# Shaping a nanobody against ribosomal protein uS17

A glutamate stands amid valine, isoleucine and leucine on one strand of small ribosomal subunit protein uS17, a negative charge in a site otherwise rich in arginine. This protein is the target, and the binder is a nanobody.

Target sequence: MSEKDENVTETASATATAAERGYRKTRRGYVVSDKMEKTIVVQVEDRVKHALYGKVIRRTSKVKAHDEENSAGIGDLVVIAETRPLSATKNWRLVEILEKAK

Starting nanobody: QVQLVESGGGLVQPGGSLRLSCAASGSISKHRLRGWYRQAPGKQRELVAHIYSSGITDYADSVKGRFTISRDNAKNTVYLQMNSLKPEDTAVYYCNEVDLYKFFDEDASEDEVYSWGQGTQVTVSS

Structure prediction before any mutation:
Amino acid sequence: MSEKDENVTETASATATAAERGYRKTRRGYVVSDKMEKTIVVQVEDRVKHALYGKVIRRTSKVKAHDEENSAGIGDLVVIAETRPLSATKNWRLVEILEKAK
Amino acid sequence: QVQLVESGGGLVQPGGSLRLSCAASGSISKHRLRGWYRQAPGKQRELVAHIYSSGITDYADSVKGRFTISRDNAKNTVYLQMNSLKPEDTAVYYCNEVDLYKFFDEDASEDEVYSWGQGTQVTVSS
Repeated sequence: MSEKDENVTETASATATAAERGYRKTRRGYVVSDKMEKTIVVQVEDRVKHALYGKVIRRTSKVKAHDEENSAGIGDLVVIAETRPLSATKNWRLVEILEKAK
Repeated sequence: QVQLVESGGGLVQPGGSLRLSCAASGSISKHRLRGWYRQAPGKQRELVAHIYSSGITDYADSVKGRFTISRDNAKNTVYLQMNSLKPEDTAVYYCNEVDLYKFFDEDASEDEVYSWGQGTQVTVSS
């Protein structure tokens, strides 16, 4: 059961239009590598809800993101945003550090 | 809950400049994405520019080089400096704020994630 589904039409103008109108996709994940200059590897967890909602399947993937200031470290919880390709495998950039590793 | 108050809109000739302001008050998130969207008649609302709490900015391609988003953290205010205005920039401009912590919280309501200003009209006409 998802209470959010009932609100889709009322909030669609603000959120549903982001990608087409120049909005860049954002993701949250943990930094799992910071060994490259100005580059972090972020493990992003996606939750996939089935139509048979008794089960949430967690999927993870790793992406390279640009960290211009080398500000993020392993274990940090970060937000990354889609950007134009900076290399063959780097089309994300660091935009926020939500929590520093303890 | 964040309240956003916009100002600075108006009528300007092509090539002119305007500066929009958006003051935030209320319960303000530590990690927030603040920005400007615009909506022209008959078109969908589109991103103009946004700025993260980290200071990182992003712009729509149509405004790069002409518009600058900035902030004054002491006043909780975000600005949009619009230079070299064109008739195509005519729209209602909306300030918004996204709570980045709540954005990724599947239990958060839309009202907890997004805050919008009332909109301010910008008209570029000769």

All structures here are predicted, and every outcome is computed from their interfaces rather than measured. Numbering runs sequentially along each chain and follows no antibody scheme.

The glutamate is target E96. At the start, the binder's second recognition loop, CDR2, hydrogen-bonds to it through S53 and S54, while Y52 and I56 rest on target V95. Binder H31 in CDR1 meets target L98, and F104 in CDR3 lies across target T26, R27, R28 and V79.

## Trial 1: H31F, Y52H, L100K, S109Y

Together, H31F, Y52H, L100K and S109Y score far below the starting design. Beforehand, binder H31 hydrogen-bonds to the backbone of target L98, Y52 covers target V95 and E96, and L100 in CDR3 leans on E96. S109 has no stable partner. Phenylalanine cannot make the histidine's hydrogen bond, and histidine offers less surface than tyrosine, but the variant has no reliable pose and no single replacement can be blamed.

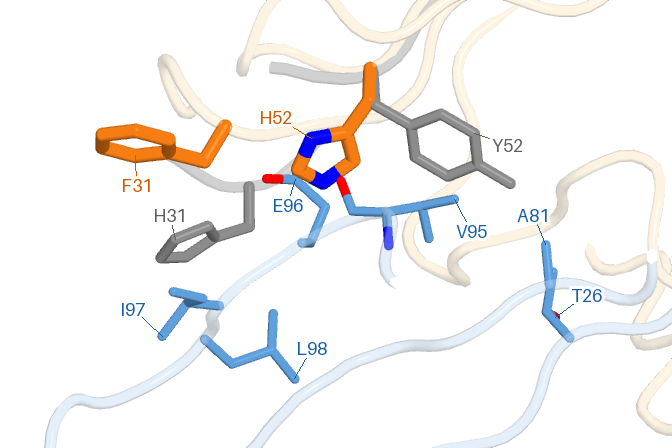
H31F and Y52H are laid onto the earlier pose near target V95, E96 and L98, with old side chains gray, new ones orange and target residues blue. Only one of the repeated predictions is pictured each time, with dashes for its possible hydrogen bonds; the text follows the consensus of the predictions, so the two can differ.

## Trial 2: T57R, F103Y, E106G, A108S

The set T57R, F103Y, E106G and A108S leaves predicted stability about unchanged. Binder position 57 loses its backbone hydrogen bond to target R93, and glycine at 106 removes a salt bridge to target R47. Position 103 still grazes target Y23 and T26, and 108 stays free. A new backbone hydrogen bond from binder F104 to target R28 may compensate, or the lost links may matter little.

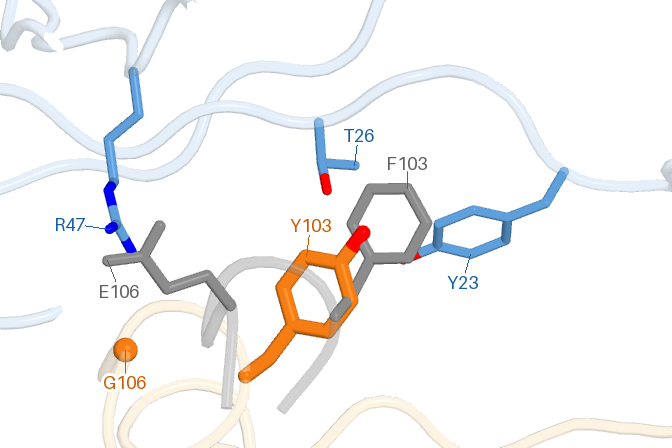
F103Y and E106G are shown with target Y23, T26 and R47.

## Trial 3: Y101E, V113I

Y101E with V113I, both in CDR3, scores about level with the start. The tyrosine rests on target L98, whereas glutamate hardly reaches it, and position 113 has no lasting contact either way. A hydrogen bond from binder S53 to target E96 also goes. The ring at 101 appears dispensable.

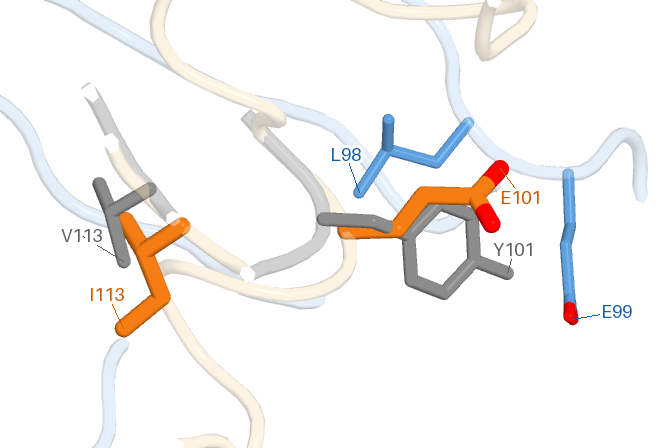
Y101E and V113I are shown with target L98 and E99.

## Trial 4: Y114S

Y114S makes no appreciable difference to the prediction. This tyrosine, late in CDR3, has no consistent partner in the starting design, and serine only brushes target T17, so there seems to be little to lose. Binder S53 again gives up a hydrogen bond to target E96.

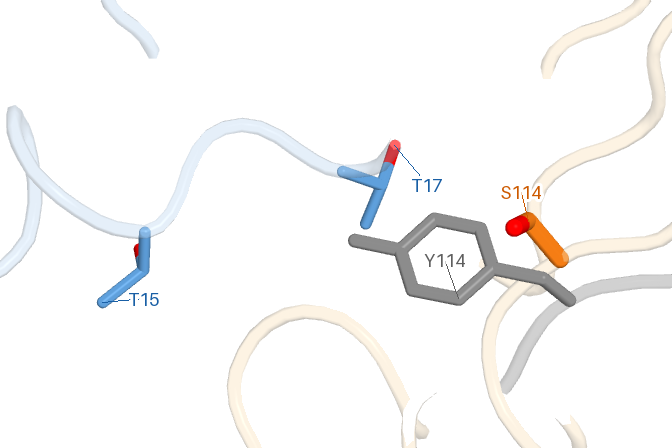
Y114S is shown near target T15 and T17.

## Trial 5: F103L, S109Q

F103L and S109Q are predicted to stabilize the complex, and both enter the running best. Leucine skims target Y23 and T26 as phenylalanine does, and position 109 remains unengaged, so these CDR3 contacts do not explain the gain. Elsewhere, binder K64 no longer sits near target R24, which may ease repulsion between positive charges, while S53 loses a hydrogen bond to target E96.

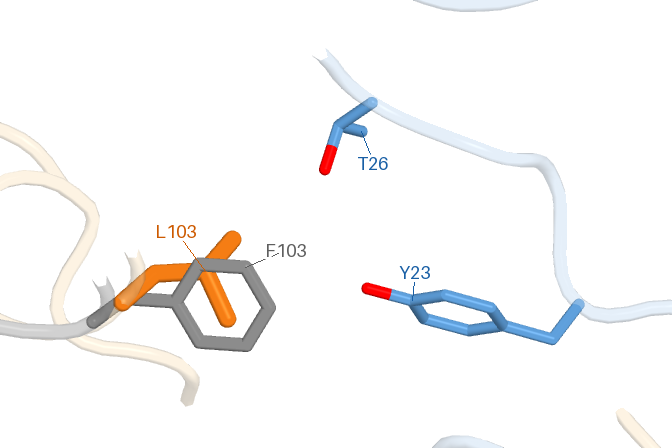
F103L is shown beside target Y23 and T26.

## Trial 6: Y114D

Y114D scores below the running best. Y114 now lies against target T17, whereas aspartate forms a salt bridge with target R21. The pose shifts: binder T57 and D58 gain contacts, but framework L47 loses its backbone hydrogen bond to R21, and K64 returns close to target R24. The rearrangement may cost more than the salt bridge provides.

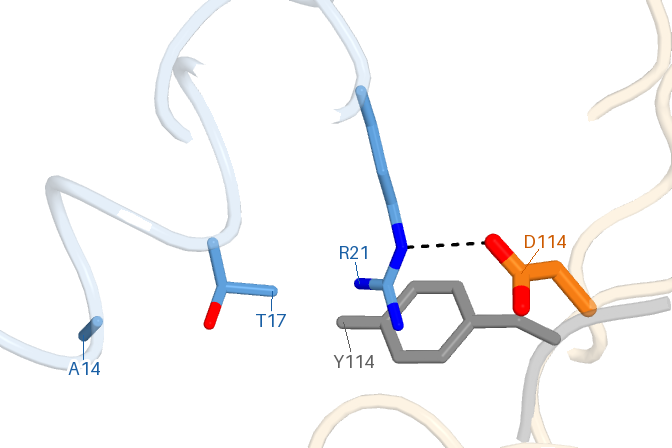
Y114D is shown with target A14, T17 and R21.

## Trial 7: R32G, L100S

Combining R32G and L100S is predicted to destabilize the complex greatly. In the running best, binder R32 in CDR1 lightly touches target E96 and L100 presses against it. The variant cannot be placed with confidence. Serine offers less nonpolar surface and glycine may loosen CDR1, but their effects cannot be separated.

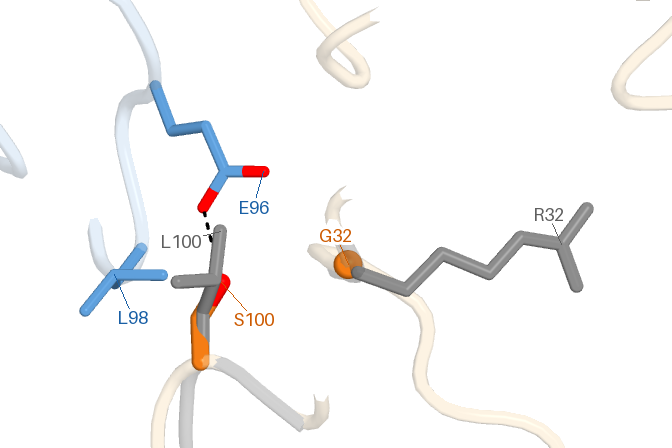
L100S and R32G are shown with target E96 and L98.

## Trial 8: Y101L

With Y101L, the design scores on a par with the running best. Leucine takes over the tyrosine's contact with target L98, suggesting that an aliphatic side chain serves this nonpolar neighbour as well as a ring does. It is not carried forward.

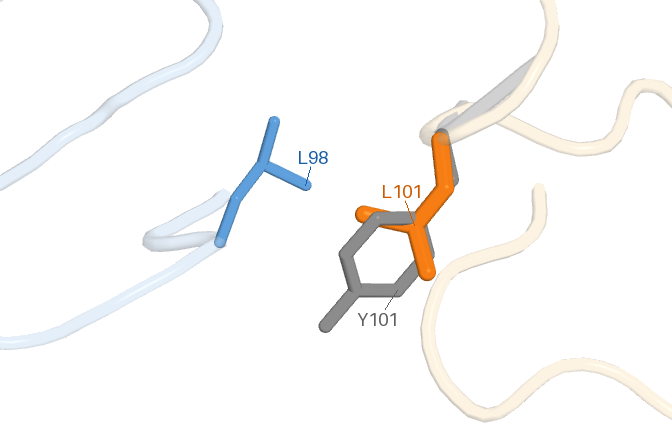
Y101L is shown beside target L98.

## Trial 9: S54L, L100W, L103M, F104H

S54L, L100W, L103M and F104H are together predicted to destabilize the complex. Binder S54 hydrogen-bonds to target E96 and the backbone of V95, while leucine merely rests against target L94 through E96. Tryptophan at 100 spreads over target T26, V79, E96 and L98, and methionine at 103 only grazes Y23. Histidine at 104 gains a hydrogen bond to target T26 but leaves V79.

The pose shifts and further contacts appear, yet the design loses ground. The missing serine hydrogen bonds are one plausible cause, though nothing isolates them.

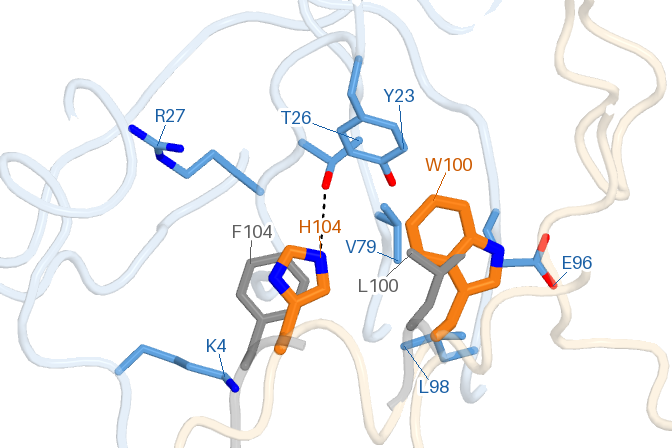
F104H and L100W are shown with target residues including T26, R27, V79, E96 and L98.

## Trial 10: Y52L, E110R

The pair Y52L and E110R scores far below the running best. Binder Y52 sits on target V95, and E110 in CDR3 just reaches target T15; afterwards no dependable pose emerges. Leucine may fail to fill the space of the flat ring, and reversing a charge to positive may be unwelcome near an arginine-rich site.

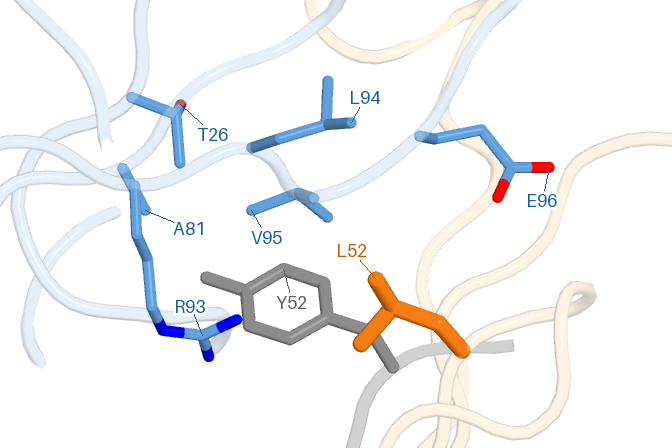
Y52L is shown with target T26, A81 and R93 through E96.

## Trial 11: R32N, Y52I, Y59L, E110M

A large destabilization is predicted for R32N, Y52I, Y59L and E110M. Of the original binder residues, only Y52 has a firm contact, with target V95. R32 and E110 touch the target lightly, and Y59 has no steady partner. The new pose is uncertain, but every variant lacking Y52 fares this way, which points to the tyrosine without proving its role.

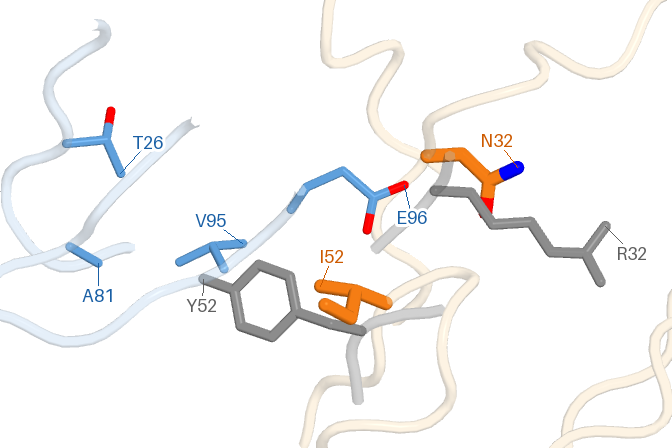
Y52I and R32N are shown with target T26, A81, V95 and E96.

## Trial 12: Y101I

Y101I scores above the running best and is carried forward. Isoleucine touches target L98 less than tyrosine does, so the contacts do not explain the gain. Since glutamate and leucine give no benefit here, isoleucine's branching next to the backbone may favor a useful CDR3 shape.

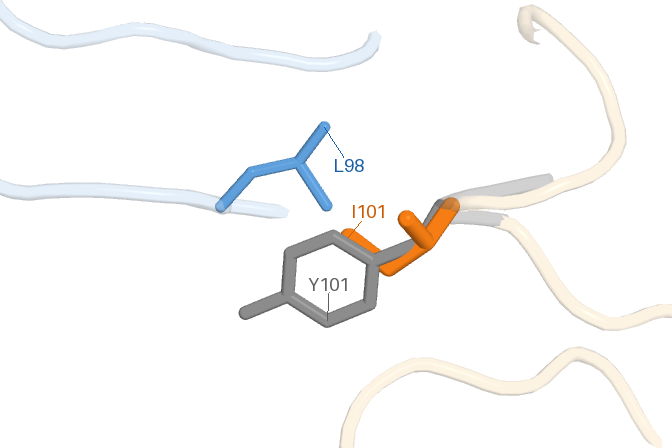
Y101I is shown beside target L98.

## Trial 13: Y114I

Y114I is predicted to destabilize the complex sharply. The tyrosine's contact with target T17 disappears and isoleucine finds no lasting partner, although binder L33 now meets target Y23. Lost packing may contribute, but it hardly accounts for so large a drop.

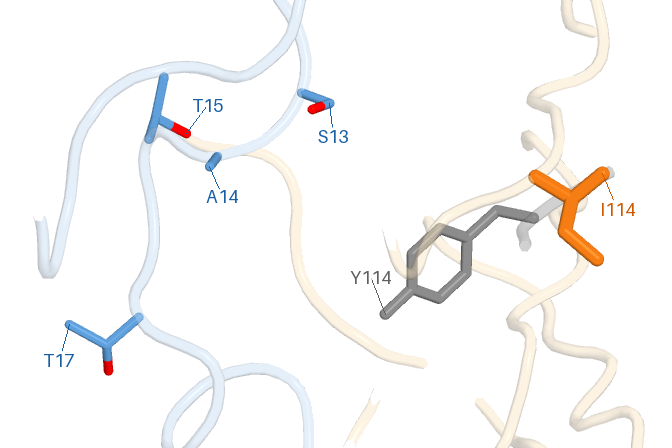
Y114I is shown with target S13, A14, T15 and T17.

## Trial 14: R32N, D107Y, V113I, Y114I

R32N, D107Y, V113I and Y114I are jointly predicted to stabilize the complex, and all join the running best. Position 32 still brushes target E96, and 107 and 113 have no stable contacts before or after. The pose shifts, however, and position 114 moves from target T17 to G22. Binder L33 meets target Y23, while framework Y37 rests on target A19 and hydrogen-bonds to the G22 backbone. Binder L47 releases target R21 and G22, and Y52 loses contact with target E96.

The same isoleucine that is costly alone thus belongs to a better design here. Its companions may permit a pose in which it finds a partner, though none can be credited individually.

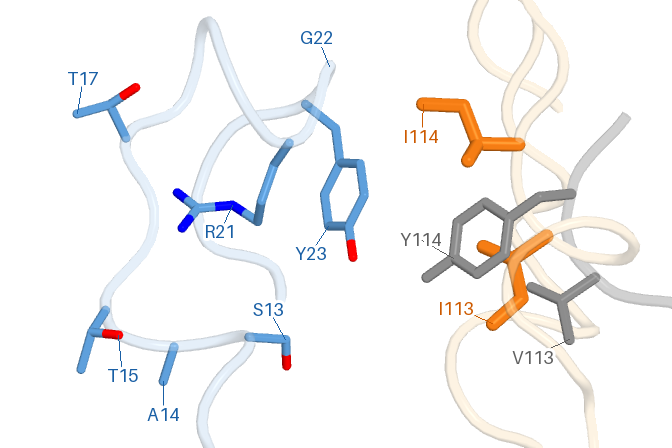
Y114I and V113I are shown with target residues including T17, R21, G22 and Y23.

## Trial 15: H31I

H31I leaves the prediction essentially where it stands and is not kept. In this pose, binder H31 hydrogen-bonds to target E96 and lies against E96 and L98. Isoleucine preserves the packing without the bond, while binder L100 slips off E96. Filling this space may matter more than the hydrogen bond.

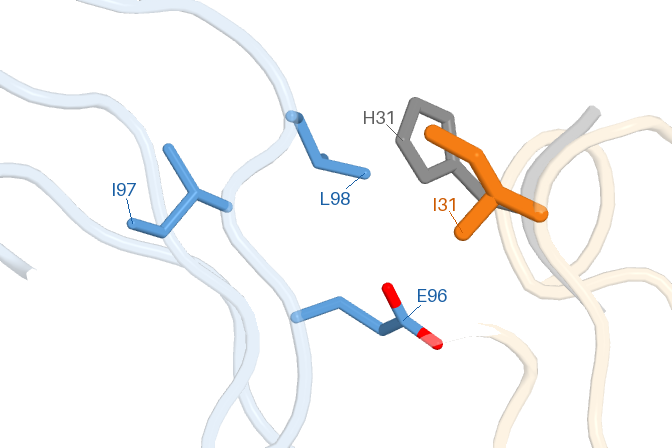
H31I is shown with target E96, I97 and L98.

## Trial 16: F104L

F104L scores about even with the running best, which stays in place. Leucine covers the same target residues, T26, R27, R28 and V79, and adds a backbone hydrogen bond to R28. This patch appears to accept hydrophobic bulk with or without a ring.

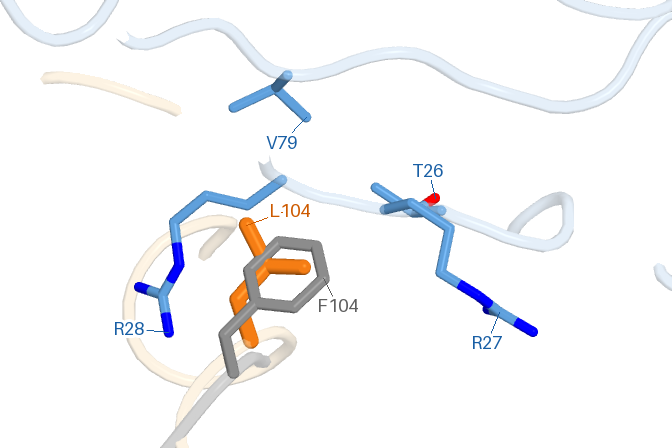
F104L is shown with target T26, R27, R28 and V79.

## The resulting design and what uS17 wants

The overall best is the design from trial 14, which scores far above the start and has a confidently predicted interface. It carries R32N, Y101I, F103L, D107Y, S109Q, V113I and Y114I.

Final sequence: QVQLVESGGGLVQPGGSLRLSCAASGSISKHNLRGWYRQAPGKQRELVAHIYSSGITDYADSVKGRFTISRDNAKNTVYLQMNSLKPEDTAVYYCNEVDLIKLFDEYAQEDEIISWGQGTQVTVSS

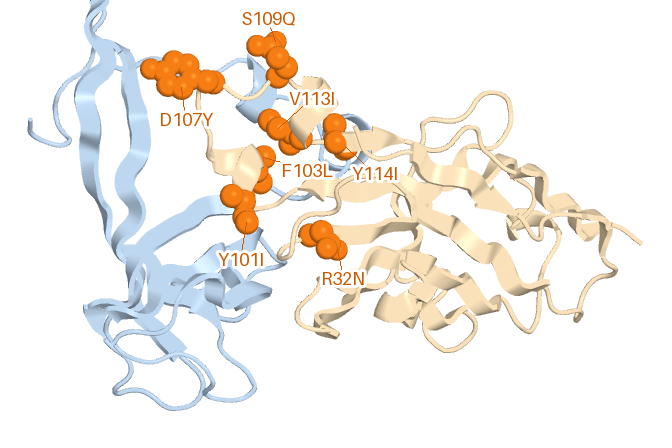
The whole final complex is shown with the target pale blue, the binder pale orange and side chains that differ from the start as orange spheres.

The predictions favor a binder that holds the target strand from V95 to L98, with tyrosine at 52, small hydrogen-bonding serines at 53 and 54, and nonpolar I56 and L100. Histidine or isoleucine serves at 31, and isoleucine does best at 101. Phenylalanine or leucine at 104 covers the patch around target T26 and V79. Binder L33, Y37, V98, L103, I114 and W116 gather around target G22 and Y23, while R45 and N96 hydrogen-bond to the target backbone nearby. Acidic D58 and E106 pair with target R24 and R47, though the latter bridge appears expendable.

The predictions disfavor variants that replace Y52, S54 or L100, although each is changed only alongside other residues. They also disfavor aspartate at 114, and isoleucine there without its accompanying replacements. On this target, an added salt bridge or a bulkier side chain is best judged by its predicted effect on the whole pose.